# Mutations in a minibinder against a GNAT family N-acetyltransferase

The target is a GNAT family N-acetyltransferase from the Terrabacteria group.

Target sequence: MVTLRALSPDDAPALARVYSGASTRHTTGKPLTLDQAHDKIRTALARAAETPRAQWSWGILTDDELIGLIALRRRAPSMGTISYILREDSWDNGYATLAADQVVSIAFTTAGLNRLEAMHHPDNPASGRVLIKAGFTRVGTSDRHTDDGTTVPYQTYALQKP

Starting binder sequence: MDDNLTDEEFLRVAKEFKKKKGITEDDLSYKEKKEFHKFLIKKLGKEISEETFLNSPKKRGLFFQFNA

Every structure and binding outcome described here is computed, and none is measured.

## Design 1: E25L/F66L

Binder loop residue Glu25 forms salt bridges with target Lys40 and Arg73 and rests against Arg47, while binder Phe66 lies against target Met119. With leucine at both positions, the predicted binding outlook is strongly negative. No reliable pose emerges. Lost charge pairing is a plausible cause, although either mutation could be responsible.

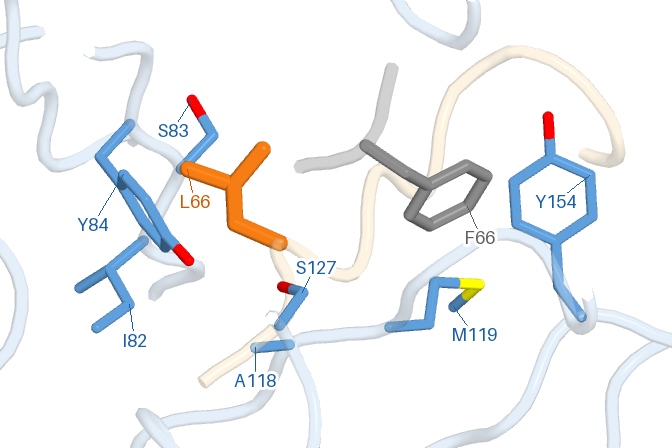
F66L near target Tyr84 and Met119, overlaid on the earlier pose, with the old side chain gray, the new one orange and target residues blue. Each close-up shows one of several predicted models, with close polar atoms joined by dashes; the text goes by what most predictions agree on, which may be fewer bonds.

## Design 2: L28D/E32Q

Binder loop residue Leu28 grazes target Arg47, and Glu32, in helix 2, pairs with that arginine while lying near target Glu50. The variant's predicted affinity falls sharply, and its placement is uncertain. Glutamine cannot keep the salt bridge, and the added aspartate evidently offers no rescue, but their effects cannot be separated.

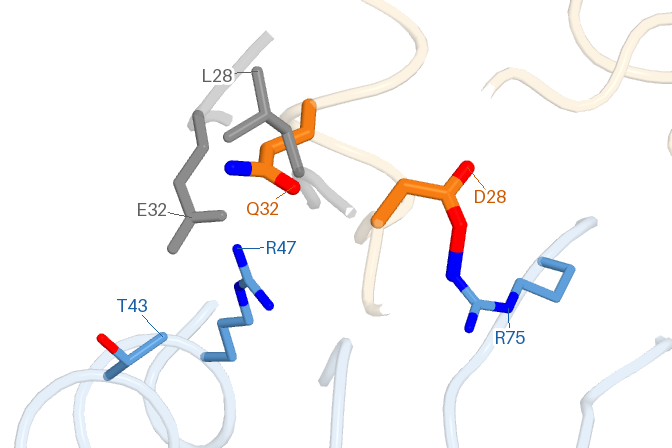
L28D/E32Q with target Thr43, Arg47 and Arg75.

## Design 3: E25K/F64L

Binder Glu25, the partner of target Lys40 and Arg73, reverses charge, and loop residue Phe64, which brushes target Arg144, becomes leucine. The variant is modelled as a severely compromised binder, with no dependable pose. Lysine would probably be repelled by this basic patch, though F64L may contribute.

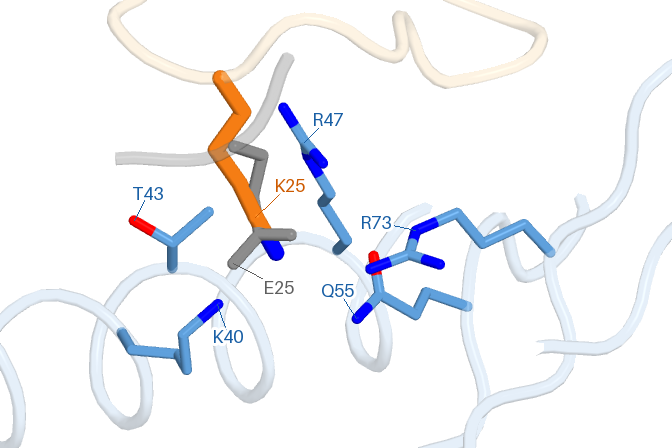
E25K with target Lys40, Arg47 and Arg73.

## Design 4: F66W

Tryptophan replaces binder Phe66, which contacts target Met119. The predicted binding outlook is neutral. Trp66 leans on the same methionine, suggesting that the larger ring fits but adds little.

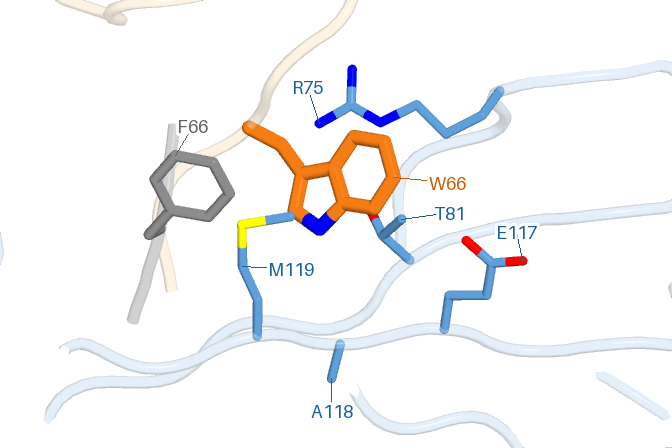
F66W near target Glu117 and Met119, with the old binder overlaid on the new pose.

## Design 5: N67L

Binder Asn67, in the C-terminal loop, makes light contacts around target His26, Ser83, Tyr84 and Met119. With leucine here, predicted affinity is maintained. Leu67 settles against target Ser83 and Tyr84 and forms a main-chain hydrogen bond with Met119. Binder Lys21 and Gly22 lose their backbone bonds to target Arg42, which may offset the gain.

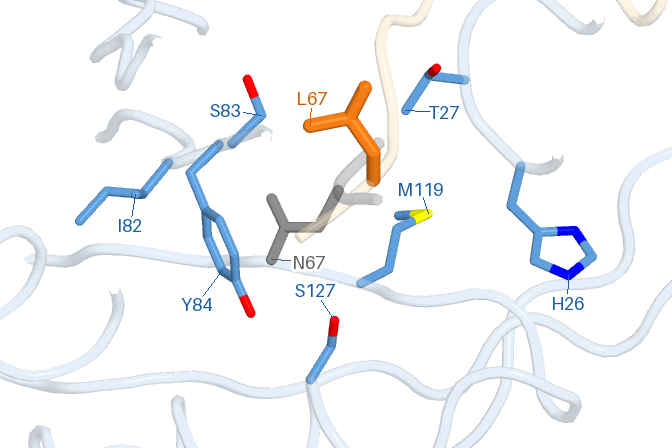
N67L with target Ser83, Tyr84 and Met119.

## Design 6: E25R/E32Q

These mutations remove the acids of binder Glu25, paired with target Lys40 and Arg73, and Glu32, paired with target Arg47. The variant is predicted to be a far poorer binder and finds no convincing pose. Removing negative charge and adding positive charge probably suits this basic surface badly.

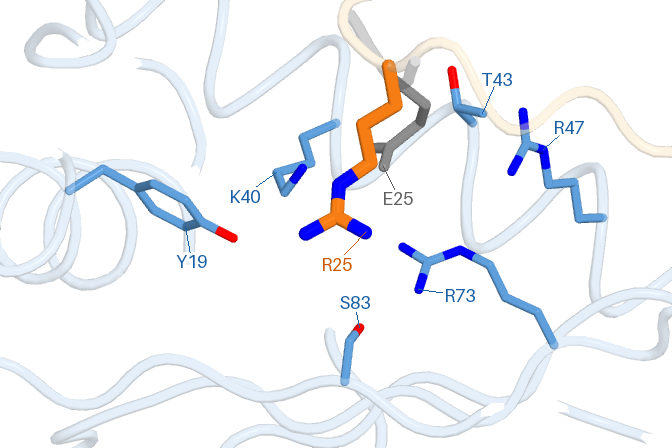
E25R near target Lys40, Arg47 and Arg73, overlaid on the earlier pose.

## Design 7: F66L

Binder Phe66, against target Met119, now changes to leucine on its own. The computed binding outlook is neutral. Leu66 only skims target His26 and Ser83, so the ring appears dispensable in this pose. This points to E25L as the likelier source of the loss in design 1.

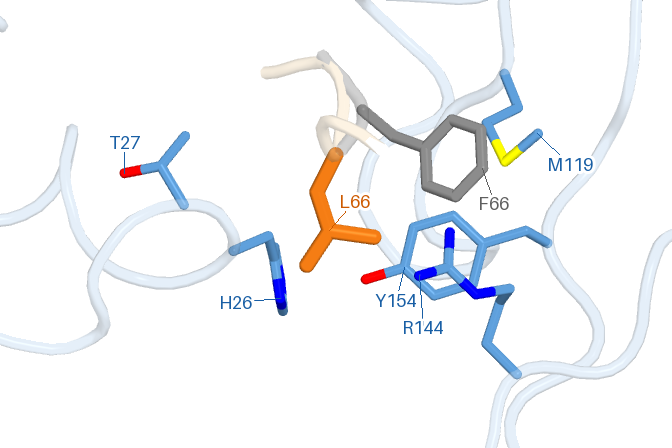
F66L with target His26, Met119 and Arg144.

## Design 8: F64T/Q65F

Binder Phe64 and Gln65 lie in the terminal loop, in faint contact with target Arg144 and Arg75, respectively. Modelled affinity is essentially unchanged. Thr64 makes no lasting contact, while Phe65 lies against target Arg144, so the new ring may simply stand in for the old one.

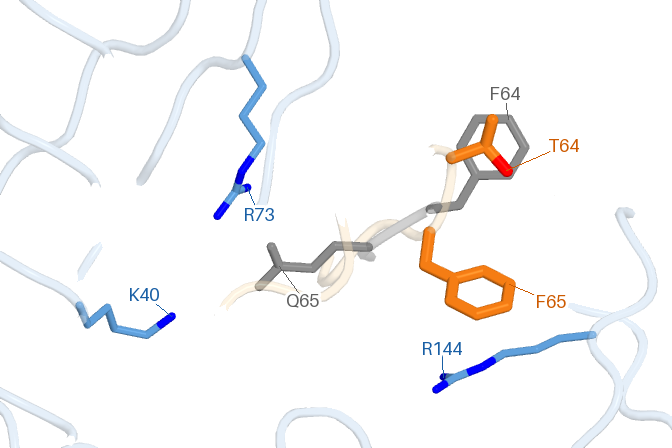
F64T/Q65F with target Lys40, Arg73 and Arg144.

## Design 9: F66Y

This mutation adds a hydroxyl to the binder ring that meets target Met119. The variant is predicted to bind about as well as the working design, still the starting sequence. Tyr66 grazes target Met119 and Arg144. With tryptophan, leucine and tyrosine all tolerated, the position seems undemanding among bulky residues.

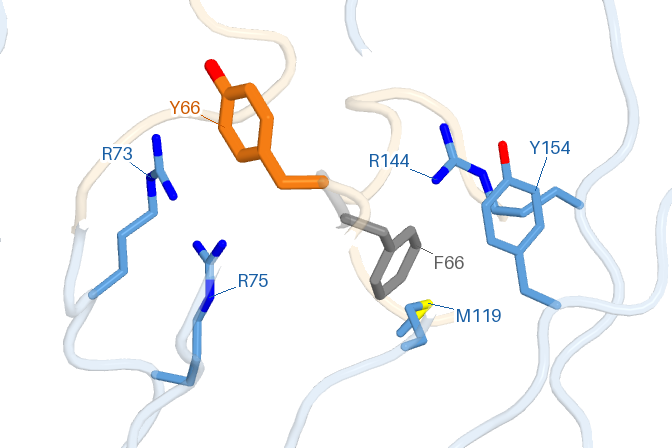
F66Y with target Met119, Arg144 and Tyr154.

## Design 10: K33Q/Q65D

Binder Lys33, in helix 2, has no stable target contact, and Gln65 only brushes target Arg75. The predicted binding outlook is positive, and this variant becomes the working design.

Asp65 forms salt bridges with target Arg73 and Arg75, hydrogen-bonds to Thr81 and rests on Ser83, while Gln33 lightly meets target Arg74 and Arg75. The binder shifts: its Glu25 reaches target Thr43, its Leu28 backbone bonds to Arg75, and its Tyr30 meets Pro52. Contacts with target Gln36 and Arg42 are lost. An acid should suit this arginine-rich strand, but removing a lysine also makes the binder more negative, so neither mutation can take sole credit.

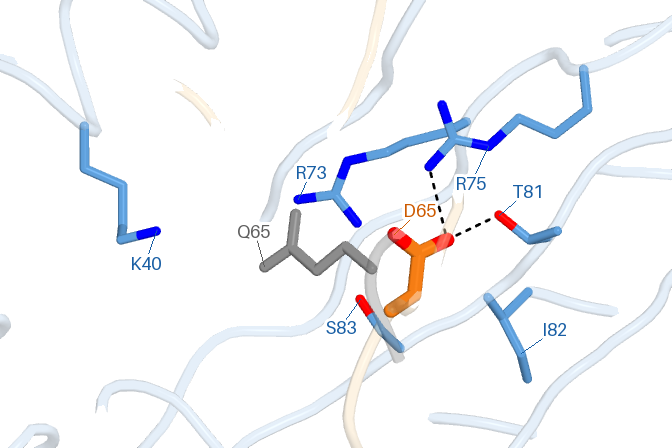
Q65D with target Arg73, Arg75, Thr81 and Ser83.

## Design 11: R60H

In the working design, binder Arg60 of helix 4 forms a salt bridge with target Glu117, despite the like charge of target Arg115 nearby. With histidine here, predicted affinity drops steeply. His60 merely grazes target Arg144 and His145. The pose moves, returning binder Glu25 to target Lys40 and breaking the contacts of binder Leu28 and Tyr30 with target Arg75, Pro52 and Ala54. Shorter and mostly uncharged, histidine probably cannot replace a bridge that holds the binder in position.

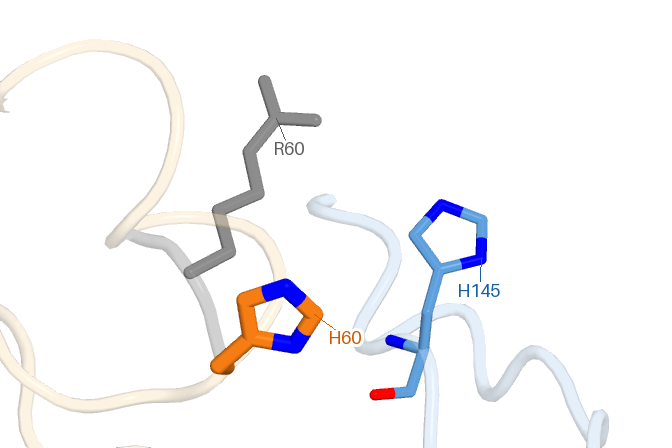
R60H near target His145, with the old binder overlaid on the new pose.

## Design 12: Q33R/R60T

Binder Gln33 sits at the edge of target Arg74 and Arg75, and Arg60 pairs with target Glu117. The variant is modelled as a much weaker binder. Neither new residue keeps a steady contact, and the pose slips much as it does with R60H. That resemblance implicates the lost Arg60 bridge, although positive charge at position 33 may also hurt.

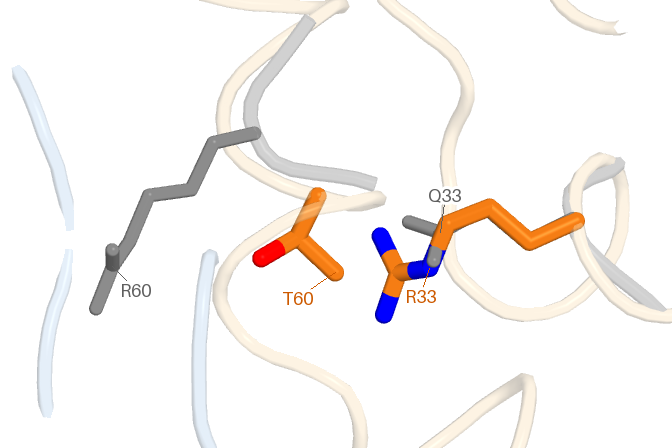
Q33R/R60T, with the old binder overlaid on the new pose and no target residue near enough to draw.

## Design 13: F64N

In the working design's pose, binder Phe64 lies against target Met119, Ser142, Asp143, Arg144 and Tyr154. The predicted binding outlook for asparagine is neutral. Asn64 retains only a slight contact with target Arg144, and neighboring binder residues rearrange their packing. The contacts do not explain why losing the ring costs so little.

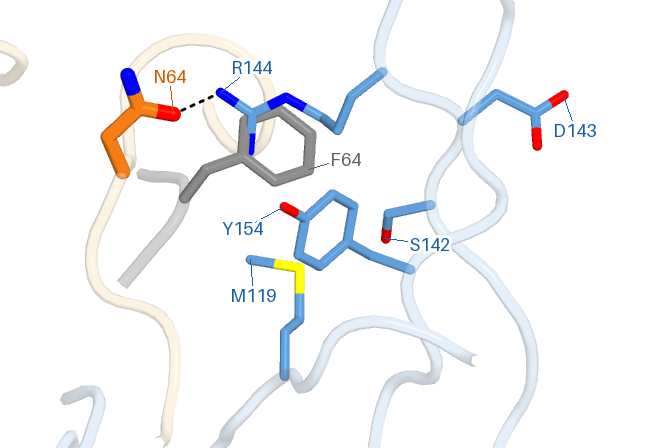
F64N with target Met119, Arg144 and Tyr154.

## Design 14: N55Y

Binder Asn55, in helix 3, makes glancing contact with target Ala76 and Pro77. Predicted affinity increases, and tyrosine joins K33Q/Q65D in the working design. Tyr55 covers target Ala76, Pro77 and Met79 and hydrogen-bonds to the backbone of Ser78. Tyrosine probably suits this loop because its ring buries nonpolar surface while its hydroxyl can reach an exposed peptide group.

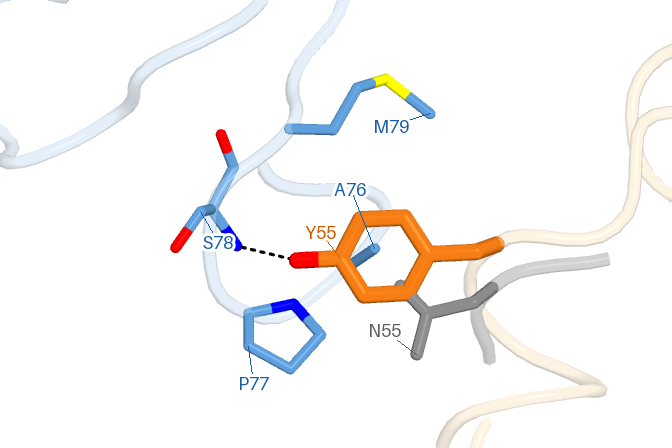
N55Y with target Ala76, Pro77, Ser78 and Met79.

## Design 15: F64P/F66P

Binder Phe64 and Phe66 both contact target Arg144 and Tyr154, with Phe64 also reaching Met119 and Phe66 reaching His26 and Thr27. The double proline variant is predicted to be a badly compromised binder. Pro64 meets target Arg144 and Pro66 meets Arg73, but the pose shifts, and contacts of binder Glu25, Leu28 and Tyr30 with target Thr43, Arg75 and Pro52 disappear. Each ring has proved replaceable in earlier designs, so the cause may be proline's constraint on the backbone or the loss of both rings together.

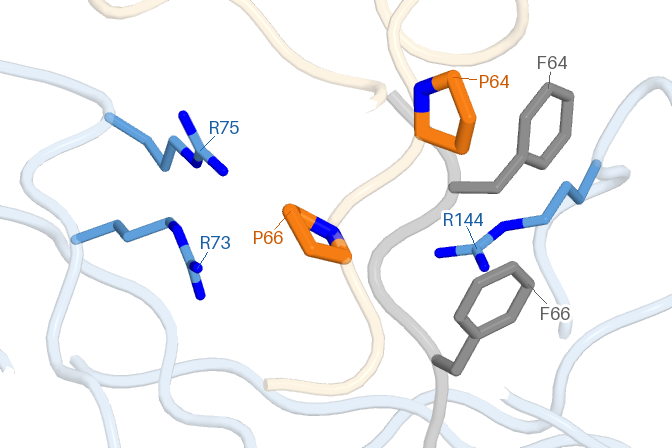
F64P/F66P near target Arg73, Arg75 and Arg144, with the old binder overlaid on the new pose.

## Design 16: L28E/A68G

Both binder residues interact through their backbones, Leu28 with target Arg75 and the terminal Ala68 with target Tyr84 and Leu86. The computed binding outlook is strongly negative, and no trustworthy pose is found. Glycine may loosen the terminus, or glutamate may disturb an already acidic loop. Design 2 also pairs an acid at position 28 with a large loss, but neither design isolates it.

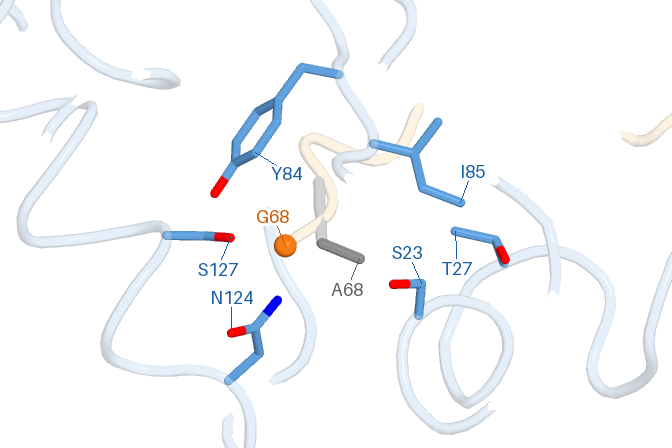
A68G with target Tyr84, Ile85 and Asn124.

## Design 17: Y30W/N67M

Binder Tyr30, in helix 2, nestles among target Pro52, Ala54 and Arg74 to Ala76. Binder Asn67 rests on target Ser83 and Tyr84 and hydrogen-bonds to the backbones of Tyr84 and Met119. Predicted affinity decreases greatly.

Trp30 gives up target Ala54 for Pro77, and Met67 extends to target His120 and Leu131 but loses those backbone bonds. Binder Asp26 gains a salt bridge with target Arg144, while the hydrogen bonds of binder Glu25 and Leu28 to target Thr43 and Arg75 break. Extra bulk may be displacing polar contacts, although the responsible mutation is unclear.

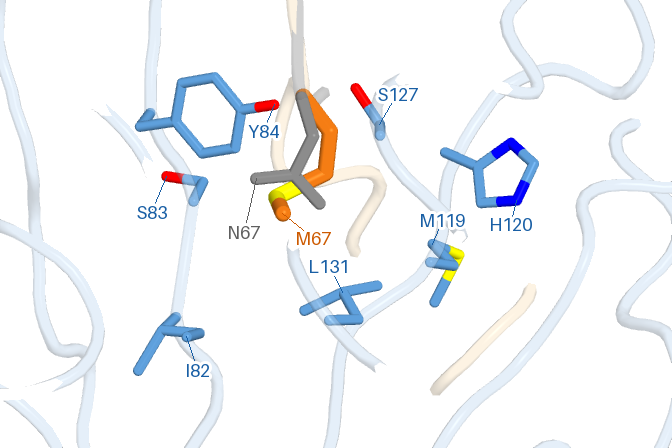
N67M with target Tyr84, Met119, His120 and Leu131.

## The resulting design

The best design overall is design 14, carrying K33Q/N55Y/Q65D. It is predicted to bind far better than the starting sequence, and its interface is modelled with confidence.

Final binder sequence: MDDNLTDEEFLRVAKEFKKKKGITEDDLSYKEQKEFHKFLIKKLGKEISEETFLYSPKKRGLFFDFNA

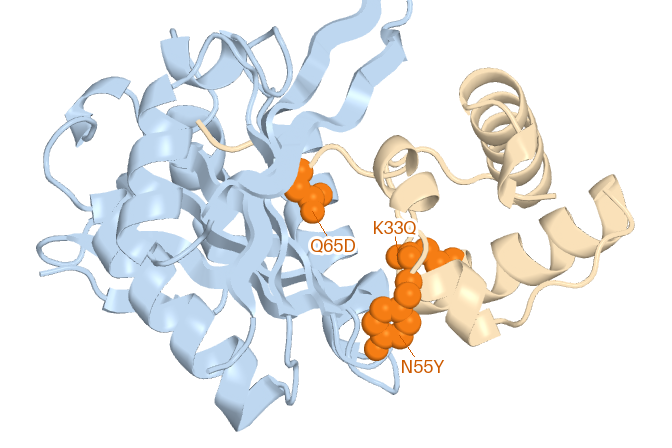
The final complex, with the target pale blue, the binder pale orange and the mutated side chains as orange spheres.

## What the predictions favor

The predictions favor acids facing target Arg47, Arg73 and Arg75, supplied by binder Asp27 and Asp65, with neutral glutamine nearby at position 33. Binder Glu25, which finally bonds to target Thr43, is worth keeping, since every design replacing it fares much worse, though always alongside another mutation. The same caution applies to binder Glu32. At position 60, the preference is for a long, positive side chain that reaches target Glu117.

Binder Tyr55 suits the target loop from Ala76 to Met79, and binder Tyr30 covers the adjacent surface around target Pro52. The binder's tail anchors through hydrogen bonds from Asn67 and Ala68 to the target backbone at Tyr84, Leu86 and Met119. Binder positions 64 and 66 tolerate several replacements despite their packing.

The predictions argue against positive charge facing the basic patch, removal of Arg60, and paired prolines in the tail. They also disfavor the combinations L28E/A68G and Y30W/N67M, which alter residues that anchor the final pose.